# Editing a nanobody against a YggL family protein

Target, a YggL family protein from unclassified Caballeronia: MAKNYNRRQRKKLHLGEFQELVFRARAQLVQALDAEQIDILIDTFLEECVEANGMLVCGGINEDGLAFCVQSERLRGSATDSQREIMRQWLEGRPEFIDIEISALMDGWYGYPDD

Starting nanobody, numbered sequentially along the chain: EVQLVESGGGLVQPGGSLRLSCVGSGRISRSNSLGWYRQAPGQEPEFLARIYVGNFQYYADSVKGRFTISRDLAKSTVYLQMDYLKPEDTAVYYCNAASRGRRDEAWGQGTQVTVSS

Computed backbone of the complex, before any changes:
């Protein structure tokens, strides 16, 4: 990496050992759910899948499905392939979702290799 | 323990925009979700939008594409940006904060939004 950057510069620029990786996830709802059902589903998702496994998510859900970006809850941390697998298994294990897509890890600051 | 105060309501013409704010006293936990509801006279309360931990969001179909929920945790504030307002959006708008599973909830006293030609 950065033969032209010292450690302080790499930390400030999020390079090398300070890279922060994320991934994207999406899924469709098998059928429409009312607002209460969605709220319960989101609470369960956040508790069991996201928070229990050191993730943070940004994105949303509507009647058509959900789409979101996943990052580490740790400051300056990276999402991991283990977290990608946890996300996939949780979504696949729920009856509400179909057409689940989990991206490869990508640089959260600079890279978007799988648009 | 959390107290919520809405502001930003008022009179606006159809097609206009308003931004509602809801300020919480004390520190709003990352585990709380924050939402907006509205109620017109003689009608049941209507869910509009909710923002969850990590900025995960849910919108009712009736406002999708026109309303945007957001928050600023440093200011203990949640916002509702309302665009392309219609007369049917006329209501009192309420902010809500809820713990996981809604065991603890707080409601604001509401702010009036009137969309009138």
């Amino acid at each position: 990496m950065a033969k032209n950057y010292n450690r302080r510069q790499r930390k400030k620029l999020h390079l090398g050992e300070f890279q922060e990786l994320v991934f994207r996830a999406r899924a469709q709802l098998v059928q429409a759910l009312d607002a209460e059902q969605i709220d319960i589903l989101i609470d369960t998702f956040l508790e069991e899948c996201v928070e229990a496994n050191g993730m943070l998510v940004c994105g949303g859900i509507n009647e058509d499905g959900l789409a979101f970006c996943v990052q580490s809850e740790r400051l300056r941390g990276s999402a991991t392939d283990s977290q990608r697998e946890i996300m996939r298994q949780w979504l696949e294990g729920r009856p509400e979702f179909i057409d689940i897509e989990i991206s490869a890890l990508m640089d959260g600051w600079y890279g978007y290799p799988d648009d | 323990e959390v107290q919520l105060v809405e502001s930003g309501g008022g009179l606006v013409q159809p097609g206009g925009s308003l931004r509602l704010s809801c300020v919480g006293s004390g520190r709003i936990s990352r585990s709380n979700s924050l939402g907006w509801y509205r109620q017109a006279p003689g009608q049941e309360p209507e869910f509009l939008a909710r923002i969850y931990v990590g900025n995960f969001q849910y919108y009712a179909d009736s406002v999708k594409g026109r309303f945007t929920i957001s928050r600023d945790l440093a200011k203990s504030t949640v916002y509702l940006q309302m665009d392309y307002l219609k007369p049917e959006d006329t209501a009192v708008y309420y902010c809500n904060a809820a713990s996981r599973g809604r065991r603890d909830e707080a409601w604001g006293q509401g702010t009036q939004v009137t969309v009138s030609s």

Every structure and binding outcome described here is computed rather than measured.

## G54P

What happens when proline replaces a CDR2 glycine?

Prediction: The variant is a better predicted binder and becomes the current lead. G54 only grazes target V57 and C58, whereas P54 rests against target L56. Binder N55 also gains a backbone hydrogen bond with target G59. Proline restricts the backbone and may hold the loop in a suitable shape.

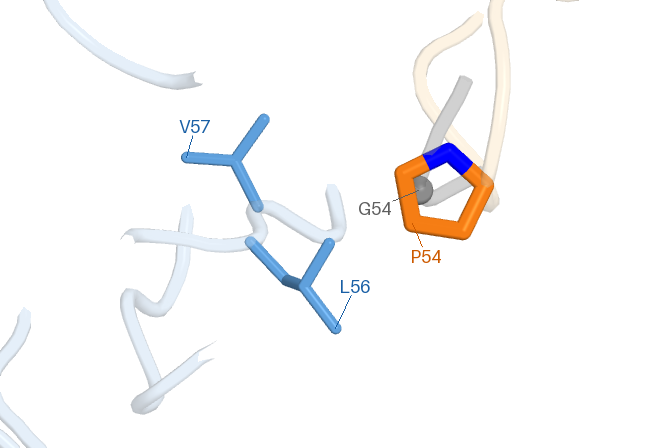
G54P beside target L56 and V57, with the old side chain gray, the new one orange and the target blue. These views use one predicted model apiece and draw its polar contacts as dashes; the text counts only contacts that most of the models share.

## G101F

How does phenylalanine compare with glycine in CDR3?

Prediction: Predicted affinity increases, and the edit is carried forward. F101 keeps the backbone hydrogen bond to target D43 and adds packing against D43, T44 and E47. Binder R100 also gains a salt bridge with target E47. The ring probably helps by covering helix surface that glycine cannot reach.

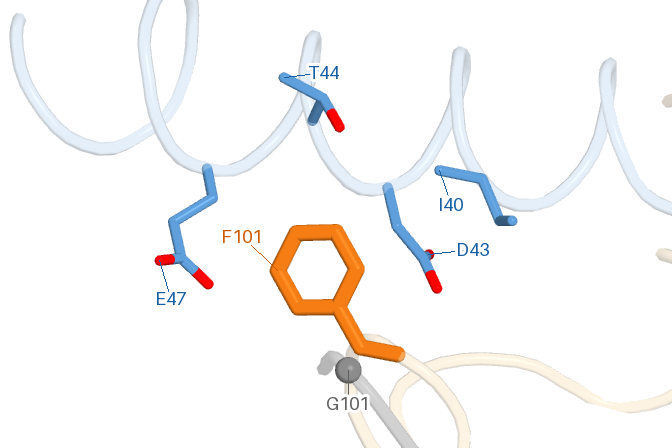
G101F with target I40, D43, T44 and E47.

## Y52F

Does the hydroxyl of this CDR2 tyrosine matter?

Prediction: The variant is predicted to bind worse and is set aside. F52 still packs against target I42 and L46, but loses tyrosine's hydrogen bond to D39. Binder F56 loses contact with target F45, and binder Y58 with target I42, suggesting that the hydroxyl helps seat the whole loop.

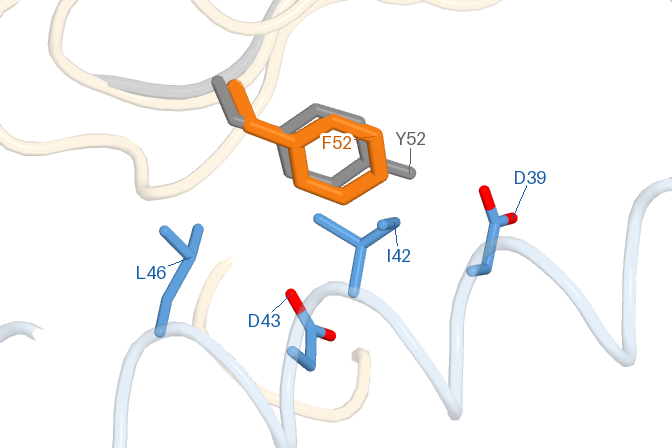
Y52F with target D39, I42, D43 and L46.

## I28T

What follows from a smaller, polar residue in CDR1?

Prediction: The edit is predicted to be harmless, but brings no gain and is not kept. Neither isoleucine nor threonine makes steady contact with the target here.

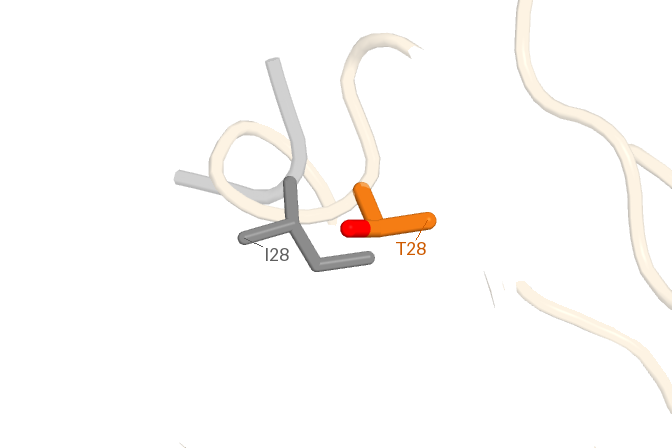
I28T, with no target residue near enough to draw.

## V53G and Q57L

How does CDR2 respond to losing a valine and swapping glutamine for leucine?

Prediction: The pair is superior by the score, and both edits join the current lead. V53 only brushes target L46, and G53 has no steady contact. L57 keeps glutamine's backbone hydrogen bonds with target G59 and I61. Binder Y52 gains packing against target D39, while binder P54 leaves target L56 and binder D61 loses contact with the like-charged target E63. These shifts suggest a resettled loop, but neither edit can be credited alone.

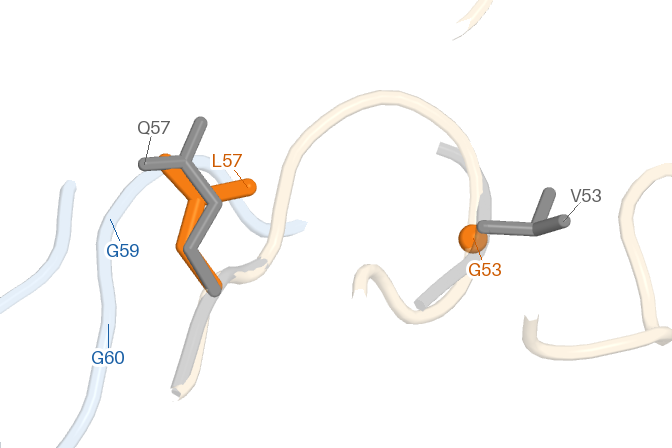
V53G and Q57L with target G59 and G60.

## L57N

What if asparagine takes this CDR2 position?

Prediction: Predicted affinity is essentially unchanged, so leucine stays. N57 makes the same backbone hydrogen bonds with target G59 and I61. These resemble the pairing between β-strands and use no side-chain atoms, which probably explains the tolerance.

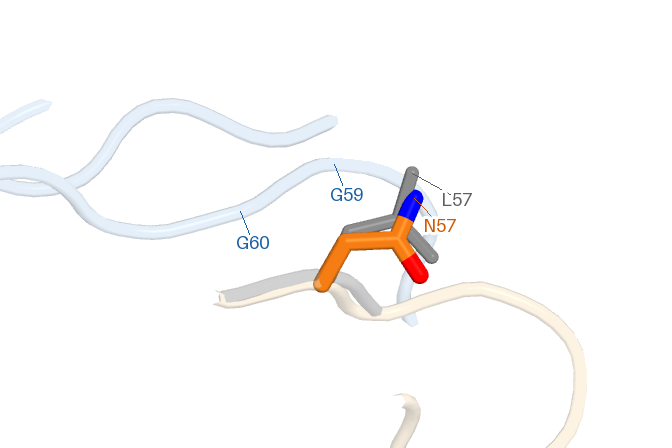
L57N with target G59 and G60.

## Y52K

Can lysine stand in for tyrosine in CDR2?

Prediction: Predicted affinity decreases sharply, and tyrosine stays. K52 forms salt bridges with target D39 and D43, hydrogen-bonds to the D39 backbone and still touches I42. Binder S33, Y37 and R50 gain hydrogen bonds too. However, packing against target L46 disappears, binder N55 leaves target C58, and binder F56 leaves target F68. The added polar contacts apparently cannot replace the ring's fit.

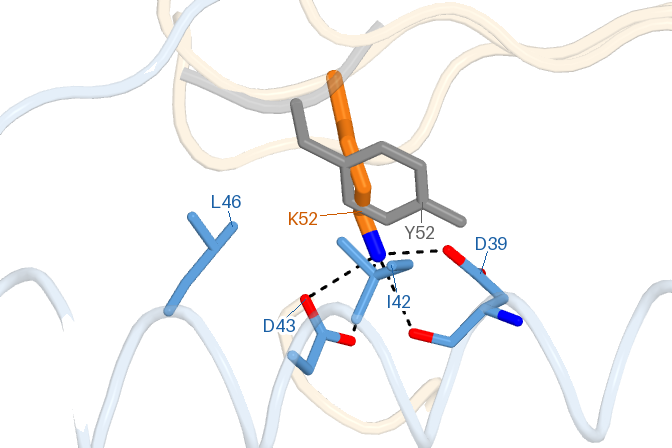
Y52K with target D39, I42, D43 and L46.

## Y58E

What does glutamate do in place of the other CDR2 tyrosine?

Prediction: The variant is a far poorer predicted binder and is dropped. Y58 lies against target A35, I38, I42 and I61, while the variant has no reliably modelled placement. Burying a charge against this nonpolar patch would likely be costly, especially near the acidic target D39.

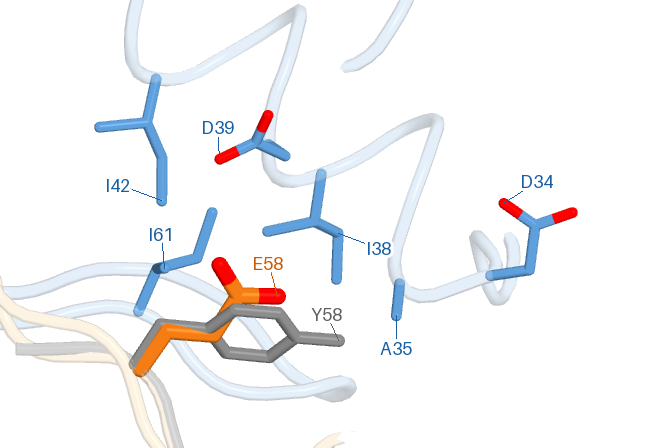
Y58E overlaid on the earlier design's pose, with target D34, A35, I38, D39, I42 and I61.

## R100Y

How does an aromatic ring compare with arginine in CDR3?

Prediction: The variant is far inferior by the score, so arginine remains. R100 packs against target D43 and forms salt bridges with D43 and E51. Y100 instead touches target G59, with the nanobody bound in a different orientation. The positive charge may help anchor CDR3 on the acidic helix.

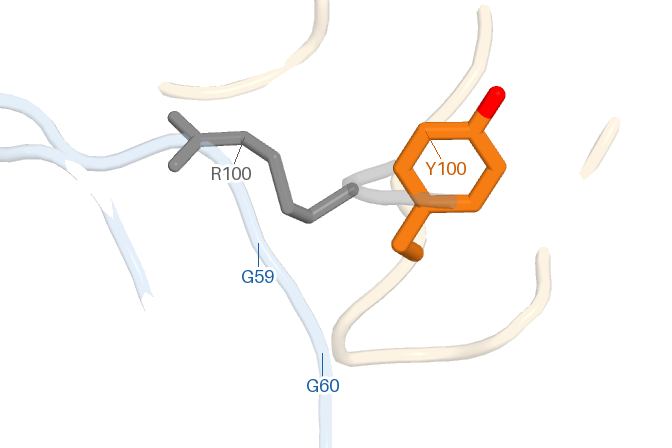
R100Y with target G59 and G60, the old binder overlaid on the variant.

## F56H and Y58F

What comes of exchanging two CDR2 rings for different ones?

Prediction: The pair is predicted to be very harmful and is discarded. In the current lead, F56 nestles among target I42, F45, V57, G59, G60, I61 and F68, with binder Y58 covering the adjoining patch. The variant cannot be placed with confidence. Polar histidine may suit the F56 pocket poorly, but Y58F also removes a hydroxyl, and the effects cannot be separated.

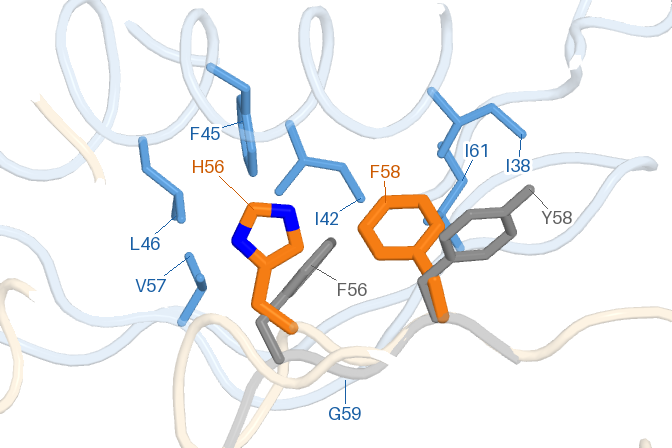
F56H and Y58F overlaid on the earlier design's pose, with target I38, I42, F45, L46, V57, G59 and I61.

## A98G

Does removing a methyl group from CDR3 make a difference?

Prediction: The variant is about level by the score and is not adopted. Neither residue contacts the target steadily. Binder R103 gains salt bridges with target D39 and D43, while binder R102 loses its bridge to D39 and binder Y52 its packing there. These changes may cancel out.

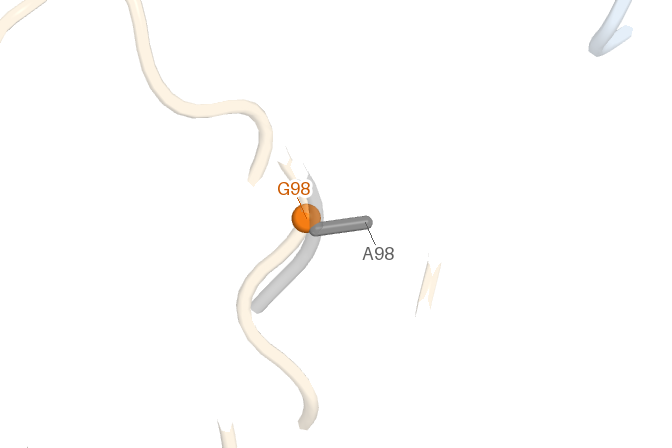
A98G, with no target residue close enough to show.

## R100T

What happens with a short, polar side chain at this CDR3 position?

Prediction: The variant is predicted to bind much worse and is not kept. T100 packs against and hydrogen-bonds to target D43, but cannot replace the salt bridges with D43 and E51. Binder F101 also loses its backbone bond to target D43, and binder R102 its bridge to target D39. As with tyrosine, the result points to a need for arginine's charge and reach.

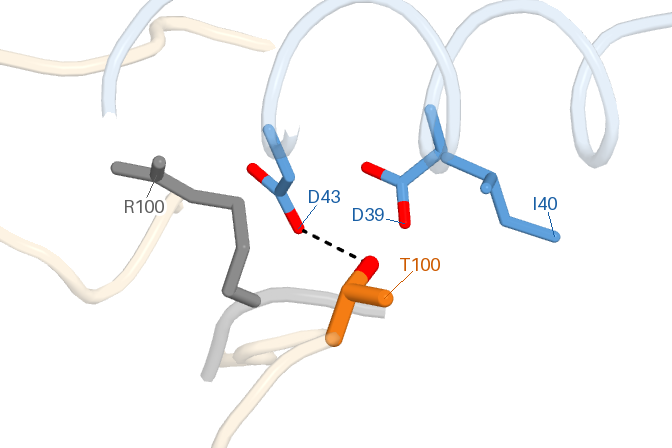
R100T with target D39, I40 and D43, the old binder overlaid on the variant.

## Y52F and F56M

How does CDR2 fare with phenylalanine at 52 and methionine at 56?

Prediction: Predicted affinity decreases steeply, and the current lead stands. No dependable pose emerges. The edits remove the hydroxyl that bonds to target D39 and the ring that sits by target F45 and F68. Y52F alone is predicted to be harmful in an earlier lead, so methionine's share is uncertain.

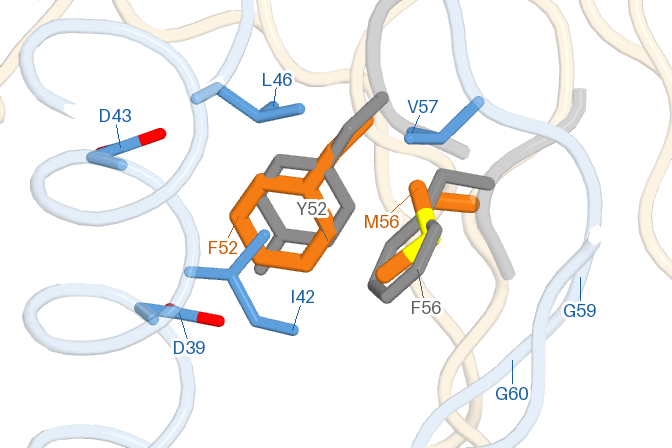
Y52F and F56M with target D39, I42, D43, L46, V57, G59 and G60.

## L57N and Y58H

What if asparagine and histidine sit side by side in CDR2?

Prediction: The pair is predicted to be harmless, though no improvement, and is not carried forward. N57 preserves the backbone bonds with target G59 and I61. H58 packs against target A35, I38 and I61, giving up I42. Since L57N alone changes little, position 58 appears to accept a smaller ring.

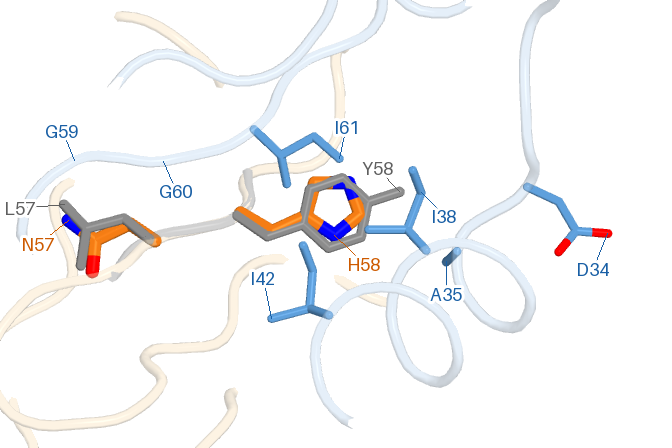
L57N and Y58H with target D34, A35, I38, I42, G59, G60 and I61.

## Y52I

How does a branched, nonpolar side chain serve at this CDR2 position?

Prediction: The variant is a much poorer predicted binder, and tyrosine is retained. Its placement is too uncertain to assign contacts. Isoleucine has neither the ring that lies against target I42 and L46 nor the hydroxyl that reaches D39, so hydrophobicity alone seems insufficient.

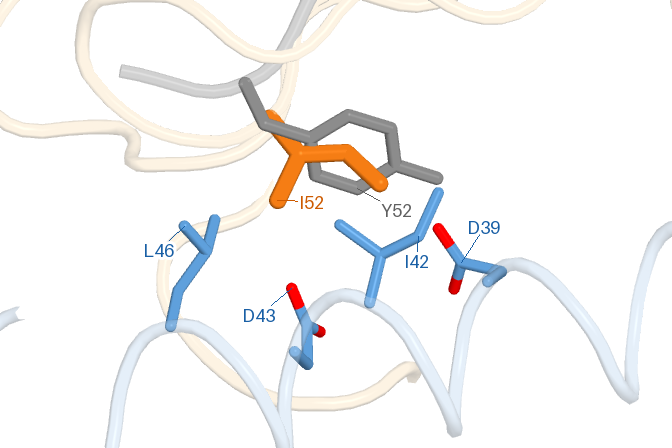
Y52I overlaid on the earlier design's pose, with target D39, I42, D43 and L46.

## N32S

What does trading asparagine for serine do in CDR1?

Prediction: Predicted affinity stays about the same, and the current lead keeps asparagine. Neither residue has a lasting contact with the target.

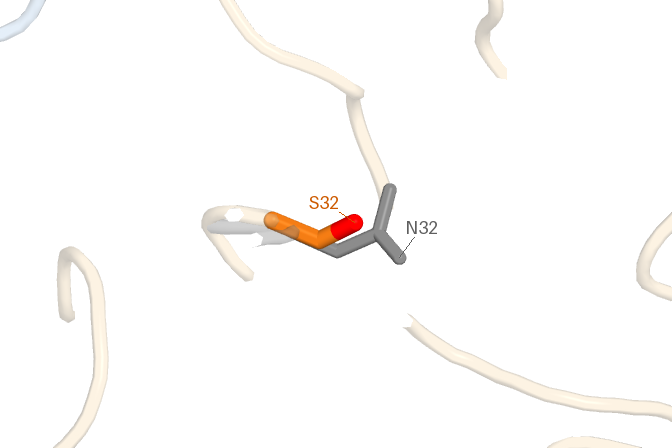
N32S, with no target residue within drawing distance.

## The final design

The best design carries V53G, G54P, Q57L and G101F. It is predicted to bind far better than the start, with a confidently modelled interface.

Final sequence: EVQLVESGGGLVQPGGSLRLSCVGSGRISRSNSLGWYRQAPGQEPEFLARIYGPNFLYYADSVKGRFTISRDLAKSTVYLQMDYLKPEDTAVYYCNAASRFRRDEAWGQGTQVTVSS

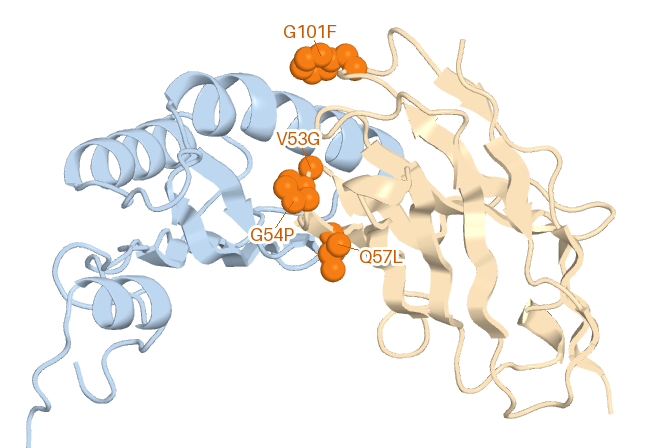
The whole final complex, with the target pale blue, the binder pale orange and side chains that differ from the start as orange spheres.

## What this target wants

The predictions favor aromatic CDR2 residues against the target's nonpolar surface. Binder position 52 prefers tyrosine, which combines packing on target I42 and L46 with a hydrogen bond to D39. Phenylalanine at 56 fills the pocket by target F45 and F68, although it is never edited alone. Position 58 suits tyrosine or histidine over target A35, I38 and I61.

Binder N55 and position 57 pair with the target's backbone around G59 and I61, and 57 accepts varied side chains. Proline is favored at 54, possibly for loop shape, since its contact with target L56 does not persist.

Along the target's acidic helix, the predictions favor arginine at binder position 100, reaching target D43 and E51, and phenylalanine at 101 for packing. Binder R102 adds a salt bridge with target D39.

The edits to avoid, by these predictions, are replacing Y52, putting an acid at 58, removing the charge at 100, and either paired change that replaces F56. Extra salt bridges do not ensure a predicted gain, and the edits tried at binder positions 28, 32 and 98 offer none.